Target, a polymerase nucleotidyl transferase domain-containing protein from Spirochaetota (possibly a single domain of it): MDPAVSYFSTLLRKKLSSNLKEVMLFGSRAREDHHEGSDYDFLIILDRKNKDIIKLIREIEIDFLNKYDTVSASIIYDESEWEKRKTFPIGINILREGKKI

Starting antibody Fv: VH: EVQLVQSGAEVKKPGASVKVSCKASGYISRSSLSHWVRQAPGQGLEWMGRIVHLYDLTNYAQKFQGRVTMTRDTSISTAYMELSRLRSDDTAVYYCARYSFRYWGQGTLVTVSS VL: QSVLTQPPSVSEAPRQRVTISCSGSSSNIGRNFVHWYQQLPGKAPKLLIYYNNERPAGVSDRFSGSKSGTSASLAISGLQSEDEADYYCAASEINGGARVFGGGTKLTVL

Folding the sequences together gives this model.
């Protein structure tokens, strides 16, 4: 597994604990057709989504940026939002190409 | 591949400001991050700061805090660095770099003379 | 004085091996990656090594990087006259992510 992906996933699990239901890599890095320096696209599924949890995720994204000098772009849903989004183009693409991390 | 083209050399008086541009061309830029680094004549590299284009989020070296402003125009794939209240020791070549320093602009000489 | 310390110059004969040291602290090299840049005379810097020991596409495997504790090293084997350049190490600080450079090392191939 890409060390940057492992770092992001580990930090999410450590900071969010049981509130983190799933994290997936998607986009060009998941398809393995990315260019050097491409952003990382992450789907984060939470048990509860609130202002404090979102702020914590943004702090994790800053930590990732500072360590790897690369941008992570996160889509953040709670479980009910994800169930709805699965049938939209973005959800269909993630289900097709995404990798649980 | 990606090329970063910077604006031309500038001569400024102490107290003035300078704004250097850095336009990405070639393959469509995917990086949302630009760094700015300067190098005084015969000296080493000095990091000035960075801007995350997507979020318009800046981080400046403490030395330049209050004098530097980094901006971008995503519609033309261009980053900008403006340095104010110039003094003679700001004479340097100013570089932009993108994709985690994998691509560097050609440099812009800024000369500050009284 | 630069935050990261490098020797001002090193020299070695063609086809030999040279190392360039980079010394920092627990607030930068100790916790963060080290990167290396080559700057040929009159040219912009070029990324040579990232994440301590990774090479970008197009960089010869004669260049290698390593890190131990708060110090890092760039090694160049099979020295060629084209390797004459200035070499800089860099790392991020743990607070705020500011990037710091070493003072640079001039390599001469005798």
């Amino acid at each position: 597994m890409d060390p940057a992906v492992s770092y992001f996933s580990t930090l999410l699990r450590k900071k969010l604990s049981s509130n983190l239901k799933e994290v997936m890599l998607f986009g060009s890095r998941a398809r393995e057709d990315h260019h050097e320096g491409s952003d990382y696209d992450f789907l984060i599924i939470l048990d509860r989504k609130n202002k404090d949890i979102i702020k914590l995720i943004r702090e994790i994204e800053i930590d990732f940026l500072n360590k790897y000098d690369t941008v992570s772009a996160s889509i953040i849903y709670d479980e009910s939002e994800w169930e709805k989004r699965k049938t939209f183009p973005i959800g269909i693409n993630i289900l097709r190409e995404g990798k649980k991390i | 591949e990606v090329q970063l083209v910077q604006s031309g050399a500038e001569v400024k008086k102490p107290g003035a400001s300078v704004k250097v541009s850095c336009k990405a061309s070639g393959y469509i830029s995917r990086s949302s991050l630009s760094h700015w680094v300067r190098q005084a004549p015969g000296q080493g590299l000095e990091w000035m700061g960075r801007i995350v284009h997507l979020y318009d989020l800046t981080n400046y070296a403490q030395k330049f805090q209050g004098r530097v402003t980094m901006t971008r125009d995503t519609s033309i794939s261009t980053a900008y660095m403006e340095l104010s209240r110039l003094r003679s020791d700001d004479t340097a070549v100013y570089y932009c770099a993108r994709y985690s320093f994998r691509y560097w602009g050609q440099g812009t000489l800024v000369t500050v003379s009284s | 004085q630069s935050v990261l310390t490098q020797p001002p110059s090193v020299s070695e004969a063609p086809r030999q091996r040279v190392t360039i040291s980079c010394s920092g602290s627990s607030s930068n090299i100790g916790r963060n990656f080290v990167h290396w840049y080559q700057q040929l005379p009159g040219k912009a810097p070029k990324l040579l090594i990232y994440y301590n020991n990774e090479r970008p596409a197009g960089v010869s495997d004669r260049f290698s990087g390593s890190k131990s504790g708060t110090s890092a090293s760039l090694a160049i084997s099979g020295l060629q006259s084209e390797d004459e350049a200035d070499y800089y190490c860099a790392a991020s600080e743990i607070n705020g992510g500011a990037r710091v450079f070493g003072g640079g090392t001039k390599l001469t191939v005798l």

The site takes in the target's D33–D39 loop, a helical stretch from E61 to Y68, and the D69–V71 loop that leads into a strand at S72 and A73. Antibody residues carry the prefix VH or VL, and unprefixed residues belong to the target. Numbering is sequential along each chain.

At the start, VH L33, VH H35, VH S100 and VL R99 surround D69, VL F33 and VL Y51 lie against Y68, and VH R102 forms a salt bridge with E36. All structures here are computed, and each substitution's effect is inferred from the predicted interface, not measured. Each candidate is built on, and compared with, the incumbent, the best design so far.

VH L33M, in CDR-H1, is predicted to stabilize the complex. Methionine keeps leucine's contacts with L65 and D69 and also reaches V71, so its longer, flexible side chain probably fits this partly hydrophobic patch better. Elsewhere, VH Y99 gains a hydrogen bond to S38, while VH R50 loses its bond to N66. This candidate becomes the incumbent.

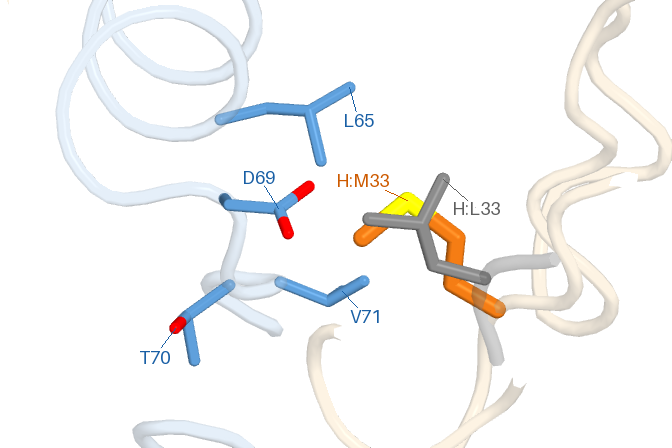
VH L33M beside L65, D69, T70 and V71, with the old side chain in gray, the new one in orange and target residues in blue. Throughout, dashed lines are the polar contacts of just the one model drawn; only those that persist from model to model count as bonds in the text.

With VH M33T at the same position, the modelled interface deteriorates sharply. Threonine only grazes L65, D69 and V71, and VH S32 and VH V52 lose their packing against V71. A short, polar side chain seems unable to span a space that leucine and methionine can reach across. Methionine stays.

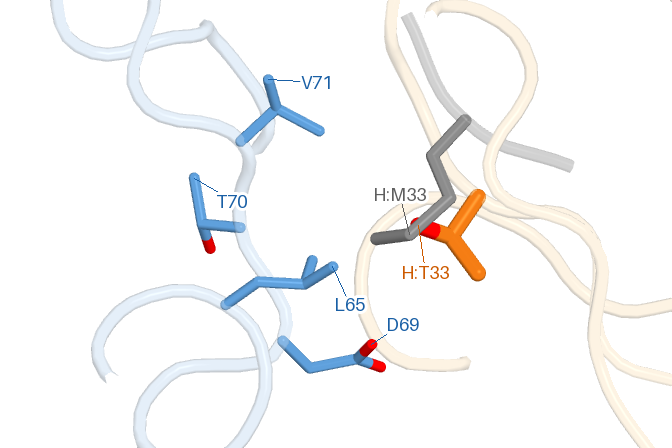
VH M33T with target L65, D69, T70 and V71.

VH R102P, in CDR-H3, is predicted to destabilize the complex severely. Arginine lies along E36 and G37 and pairs its charge with E36, which proline merely brushes. Losing the salt bridge and constraining the loop backbone may both contribute, and arginine is kept.

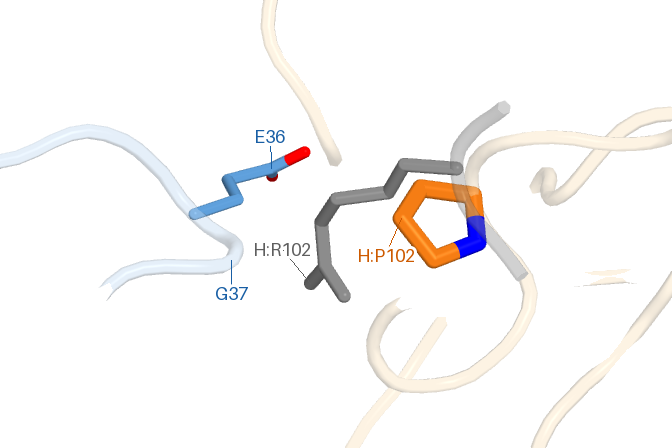
VH R102P beside target E36 and G37.

Next door, VH F101P makes the modelled interface deteriorate greatly. Phenylalanine rests against D69, whereas proline has no consistent contact with the target. Nearby VH Y99 also lets go of target H35 and S38, which suggests a wider change in the shape of CDR-H3. The incumbent stands.

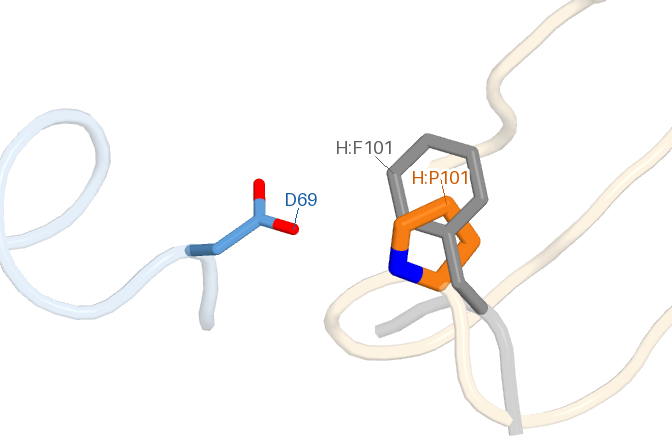
VH F101P and target D69.

In CDR-H2, VH V52N is predicted to destabilize the complex strongly. Valine makes a hydrophobic contact with V71, but the asparagine candidate cannot be placed reliably, so there are no new contacts to compare. A polar amide may be a poor match for this nonpolar spot. Valine remains.

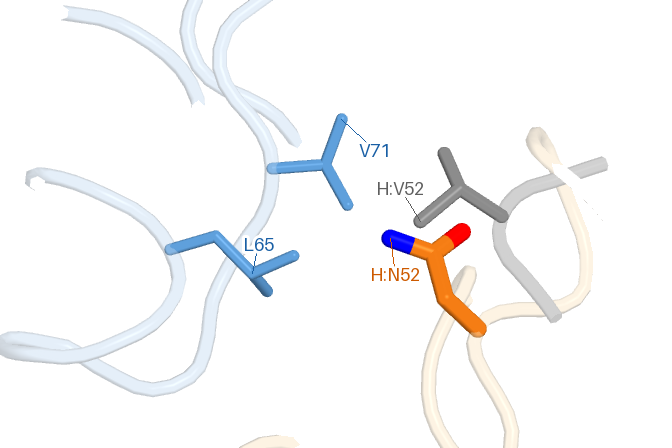
VH V52N near target L65 and V71.

The CDR-H3 substitution VH S100Y brings a large deterioration of the modelled interface. Serine sits against D69 and hydrogen-bonds to its backbone; tyrosine keeps the contact but not the bond, and VH Y99 again loses target H35 and S38. The ring is probably too bulky for this position, and the substitution is dropped.

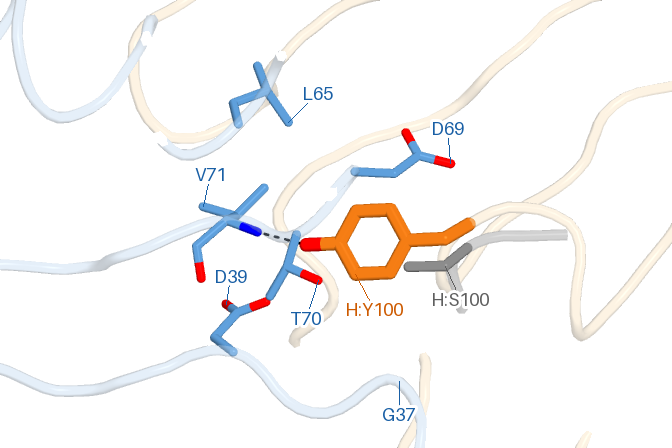
VH S100Y among target G37, D39, L65, D69, T70 and V71.

VL Y51F, in CDR-L2, leaves the modelled interface about as good as before. Removing the hydroxyl costs a hydrogen bond to the Y68 backbone, while the ring still leans on Y68. That bond apparently adds little. With no gain, the incumbent keeps tyrosine.

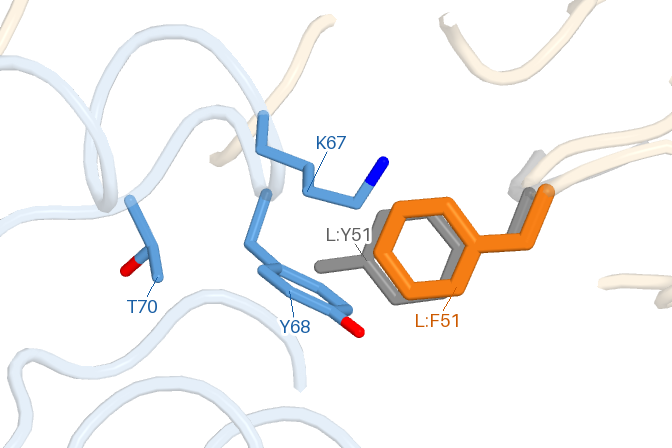
VL Y51F beside target K67, Y68 and T70.

With VL S92W, in CDR-L3, the modelled interface improves. Serine's hydrogen bond to the N66 backbone gives way to tryptophan packing against that residue. VH R50 also regains its hydrogen bond to N66, although VH Y99 loses its bond to S38. Covering this part of the helix with a broad ring may be worth more than the small polar contact it replaces. The substitution joins VH L33M in the incumbent.

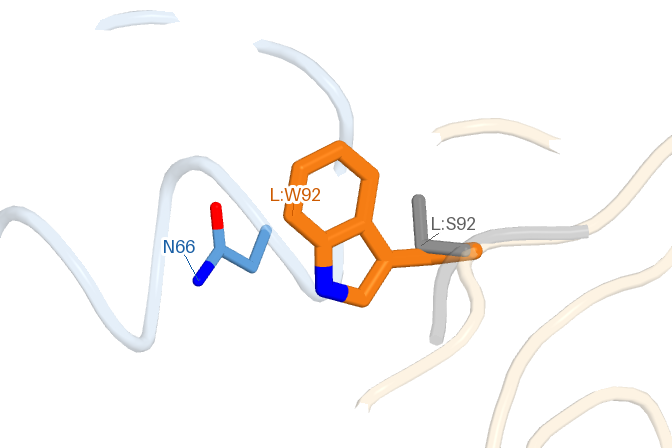
VL S92W and target N66.

VH Y55W, in CDR-H2, is predicted to stabilize the complex. Tyrosine hydrogen-bonds to the S72 backbone, whereas tryptophan lies across E61, I62 and V71. The larger ring plausibly buries more nonpolar surface between helix and loop. Contacts also appear at the other target loop, where VH V2 meets H35, the VH I28 backbone hydrogen-bonds to it, and VH S29 meets H34. This candidate takes over as the incumbent.

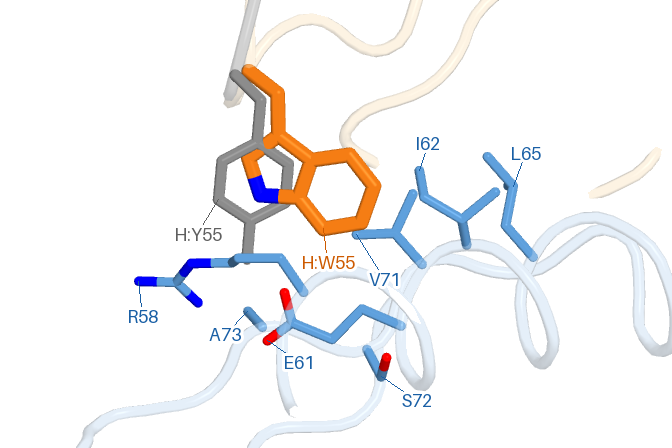
VH Y55W among target R58, E61, I62, L65, V71, S72 and A73.

Predicted stability is essentially unchanged by VH Y27R, in CDR-H1. Tyrosine and arginine alike only skim target H35, so the position appears too peripheral for this exchange of ring for charge to matter. The substitution is not carried forward.

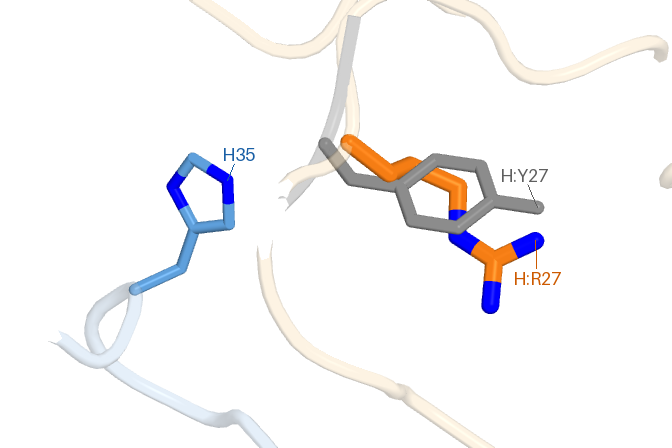
VH Y27R next to target H35.

The modelled interface deteriorates steeply under VH V52L, in CDR-H2. Valine contacts L65 in the current incumbent, and so does leucine, so the local contact does not explain the result. Further off, VH L54 loses A73, VH V2 loses target H35, and the VH I28 backbone bond to that histidine breaks. The larger side chain may shift how the antibody sits. Taken with the asparagine result, this suggests that valine's size and shape matter, and it stays.

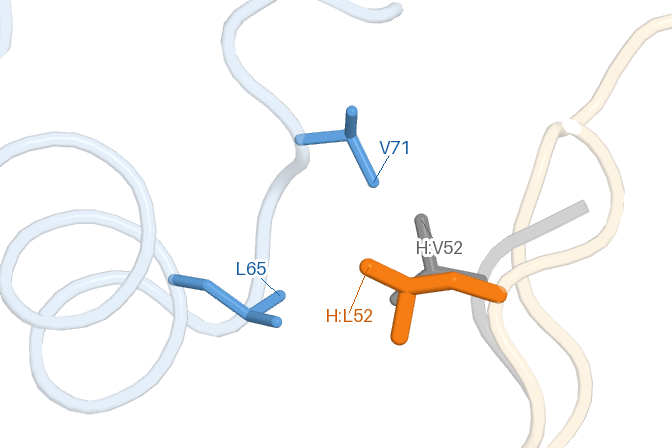
VH V52L with target L65 and V71.

VL Y51L, in CDR-L2, is predicted neither to stabilize nor to destabilize the complex appreciably. Like phenylalanine, leucine gives up the backbone hydrogen bond but stays against Y68. A hydrophobic contact seems sufficient here, aromatic or not. The incumbent is unchanged.

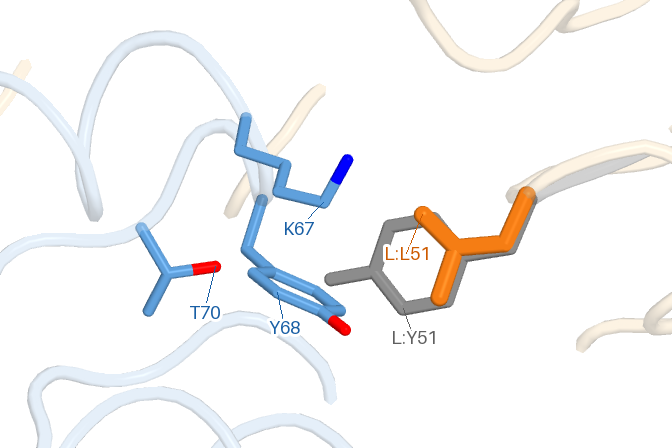
VL Y51L near target K67, Y68 and T70.

VH S100L, in CDR-H3, is predicted to destabilize the complex. In this incumbent, serine hydrogen-bonds to T70 as well as the D69 backbone. Leucine makes neither bond and contacts G37 instead, while VH V2 and VH I28 come away from target H35. A new bond from VL Y51 to T70 does not appear to compensate, and serine is retained.

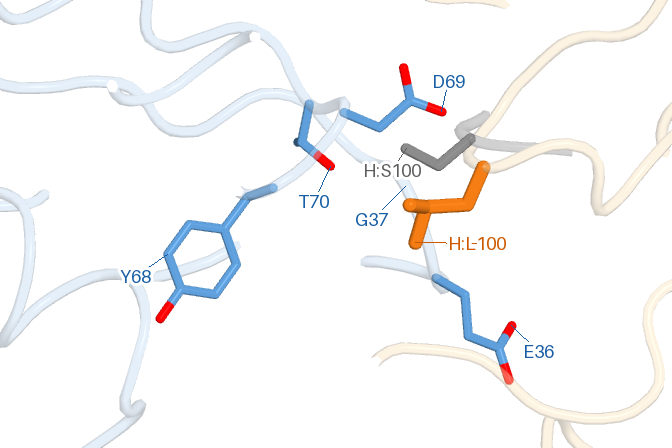
VH S100L among target E36, G37, Y68, D69 and T70.

With the neighbouring substitution VH F101L, the modelled interface deteriorates. Both side chains have only a glancing contact with D69, which leaves the difference unexplained locally. VH V2 and VH I28 lose target H35 while VH Y27 picks it up, so phenylalanine may act indirectly by supporting the arrangement of the loops. It remains in the incumbent.

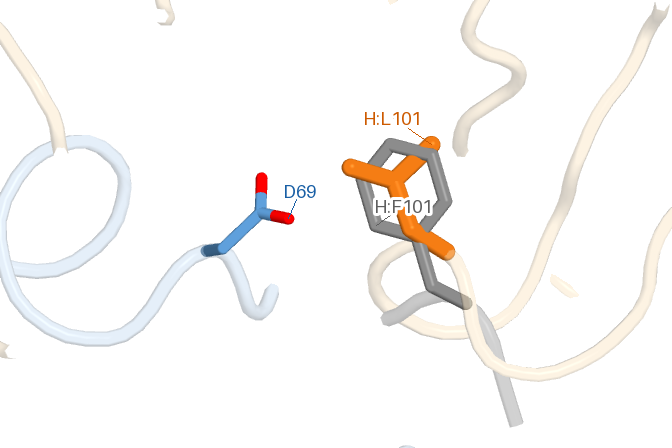
VH F101L beside target D69.

VH S100P is predicted to destabilize the complex by a wide margin. Proline stays against D69 but loses the hydrogen bonds to its backbone and to T70, and VH V2 and VH I28 again part from target H35. Tyrosine, leucine and proline all forfeit the D69 backbone bond, which points to a need for a small, well-placed hydroxyl. Serine stays.

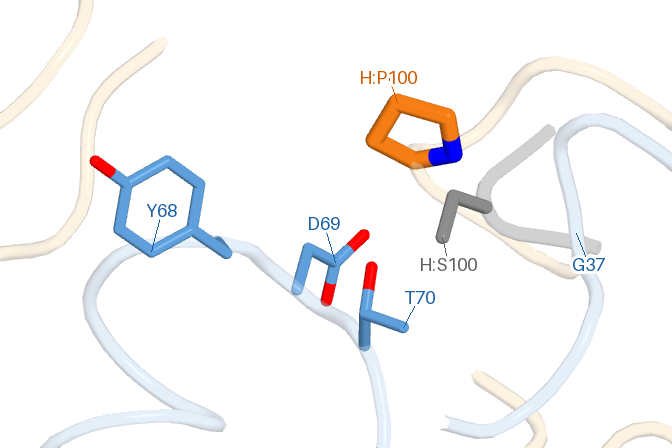
VH S100P with target G37, Y68, D69 and T70.

The best design overall carries VH L33M, VH Y55W and VL S92W. Its modelled interface improves greatly on the starting one and is predicted with confidence.

Final Fv: VH: EVQLVQSGAEVKKPGASVKVSCKASGYISRSSMSHWVRQAPGQGLEWMGRIVHLWDLTNYAQKFQGRVTMTRDTSISTAYMELSRLRSDDTAVYYCARYSFRYWGQGTLVTVSS VL: QSVLTQPPSVSEAPRQRVTISCSGSSSNIGRNFVHWYQQLPGKAPKLLIYYNNERPAGVSDRFSGSKSGTSASLAISGLQSEDEADYYCAAWEINGGARVFGGGTKLTVL

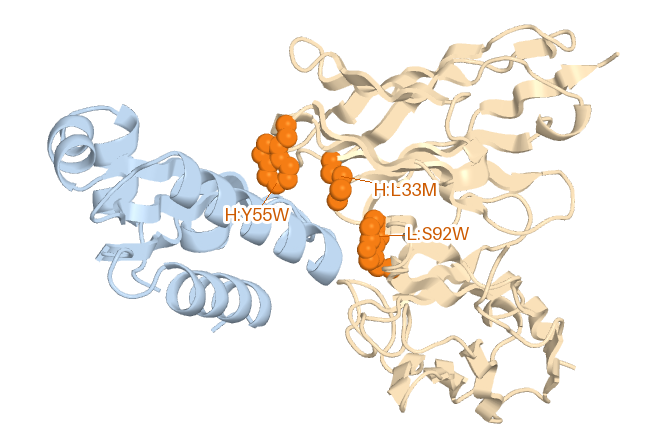
The whole final complex, with the target in pale blue, the antibody in pale orange and the side chains that differ from the start as orange spheres.

Against this target, the predictions favor generous side-chain coverage of the helix and nearby V71: methionine at VH 33 against L65 and D69, tryptophan at VH 55 over E61, I62 and V71, and tryptophan at VL 92 against N66. Bulk does not help everywhere, since VH 52 favors compact valine over both leucine and asparagine.

Around D69 they favor polar partners, with serine at VH 100 bonding to the backbone. VH H35 and VL R99 also engage D69, and VH R30 pairs with D39 and D41, though these residues are untested. CDR-H3 does best with phenylalanine at VH 101 and with arginine at VH 102, near E36. VL 51 tolerates phenylalanine or leucine against Y68, and VH 27 tolerates arginine. The predictions argue against proline anywhere from VH 100 to VH 102, large side chains at VH 100, and a short polar one at VH 33.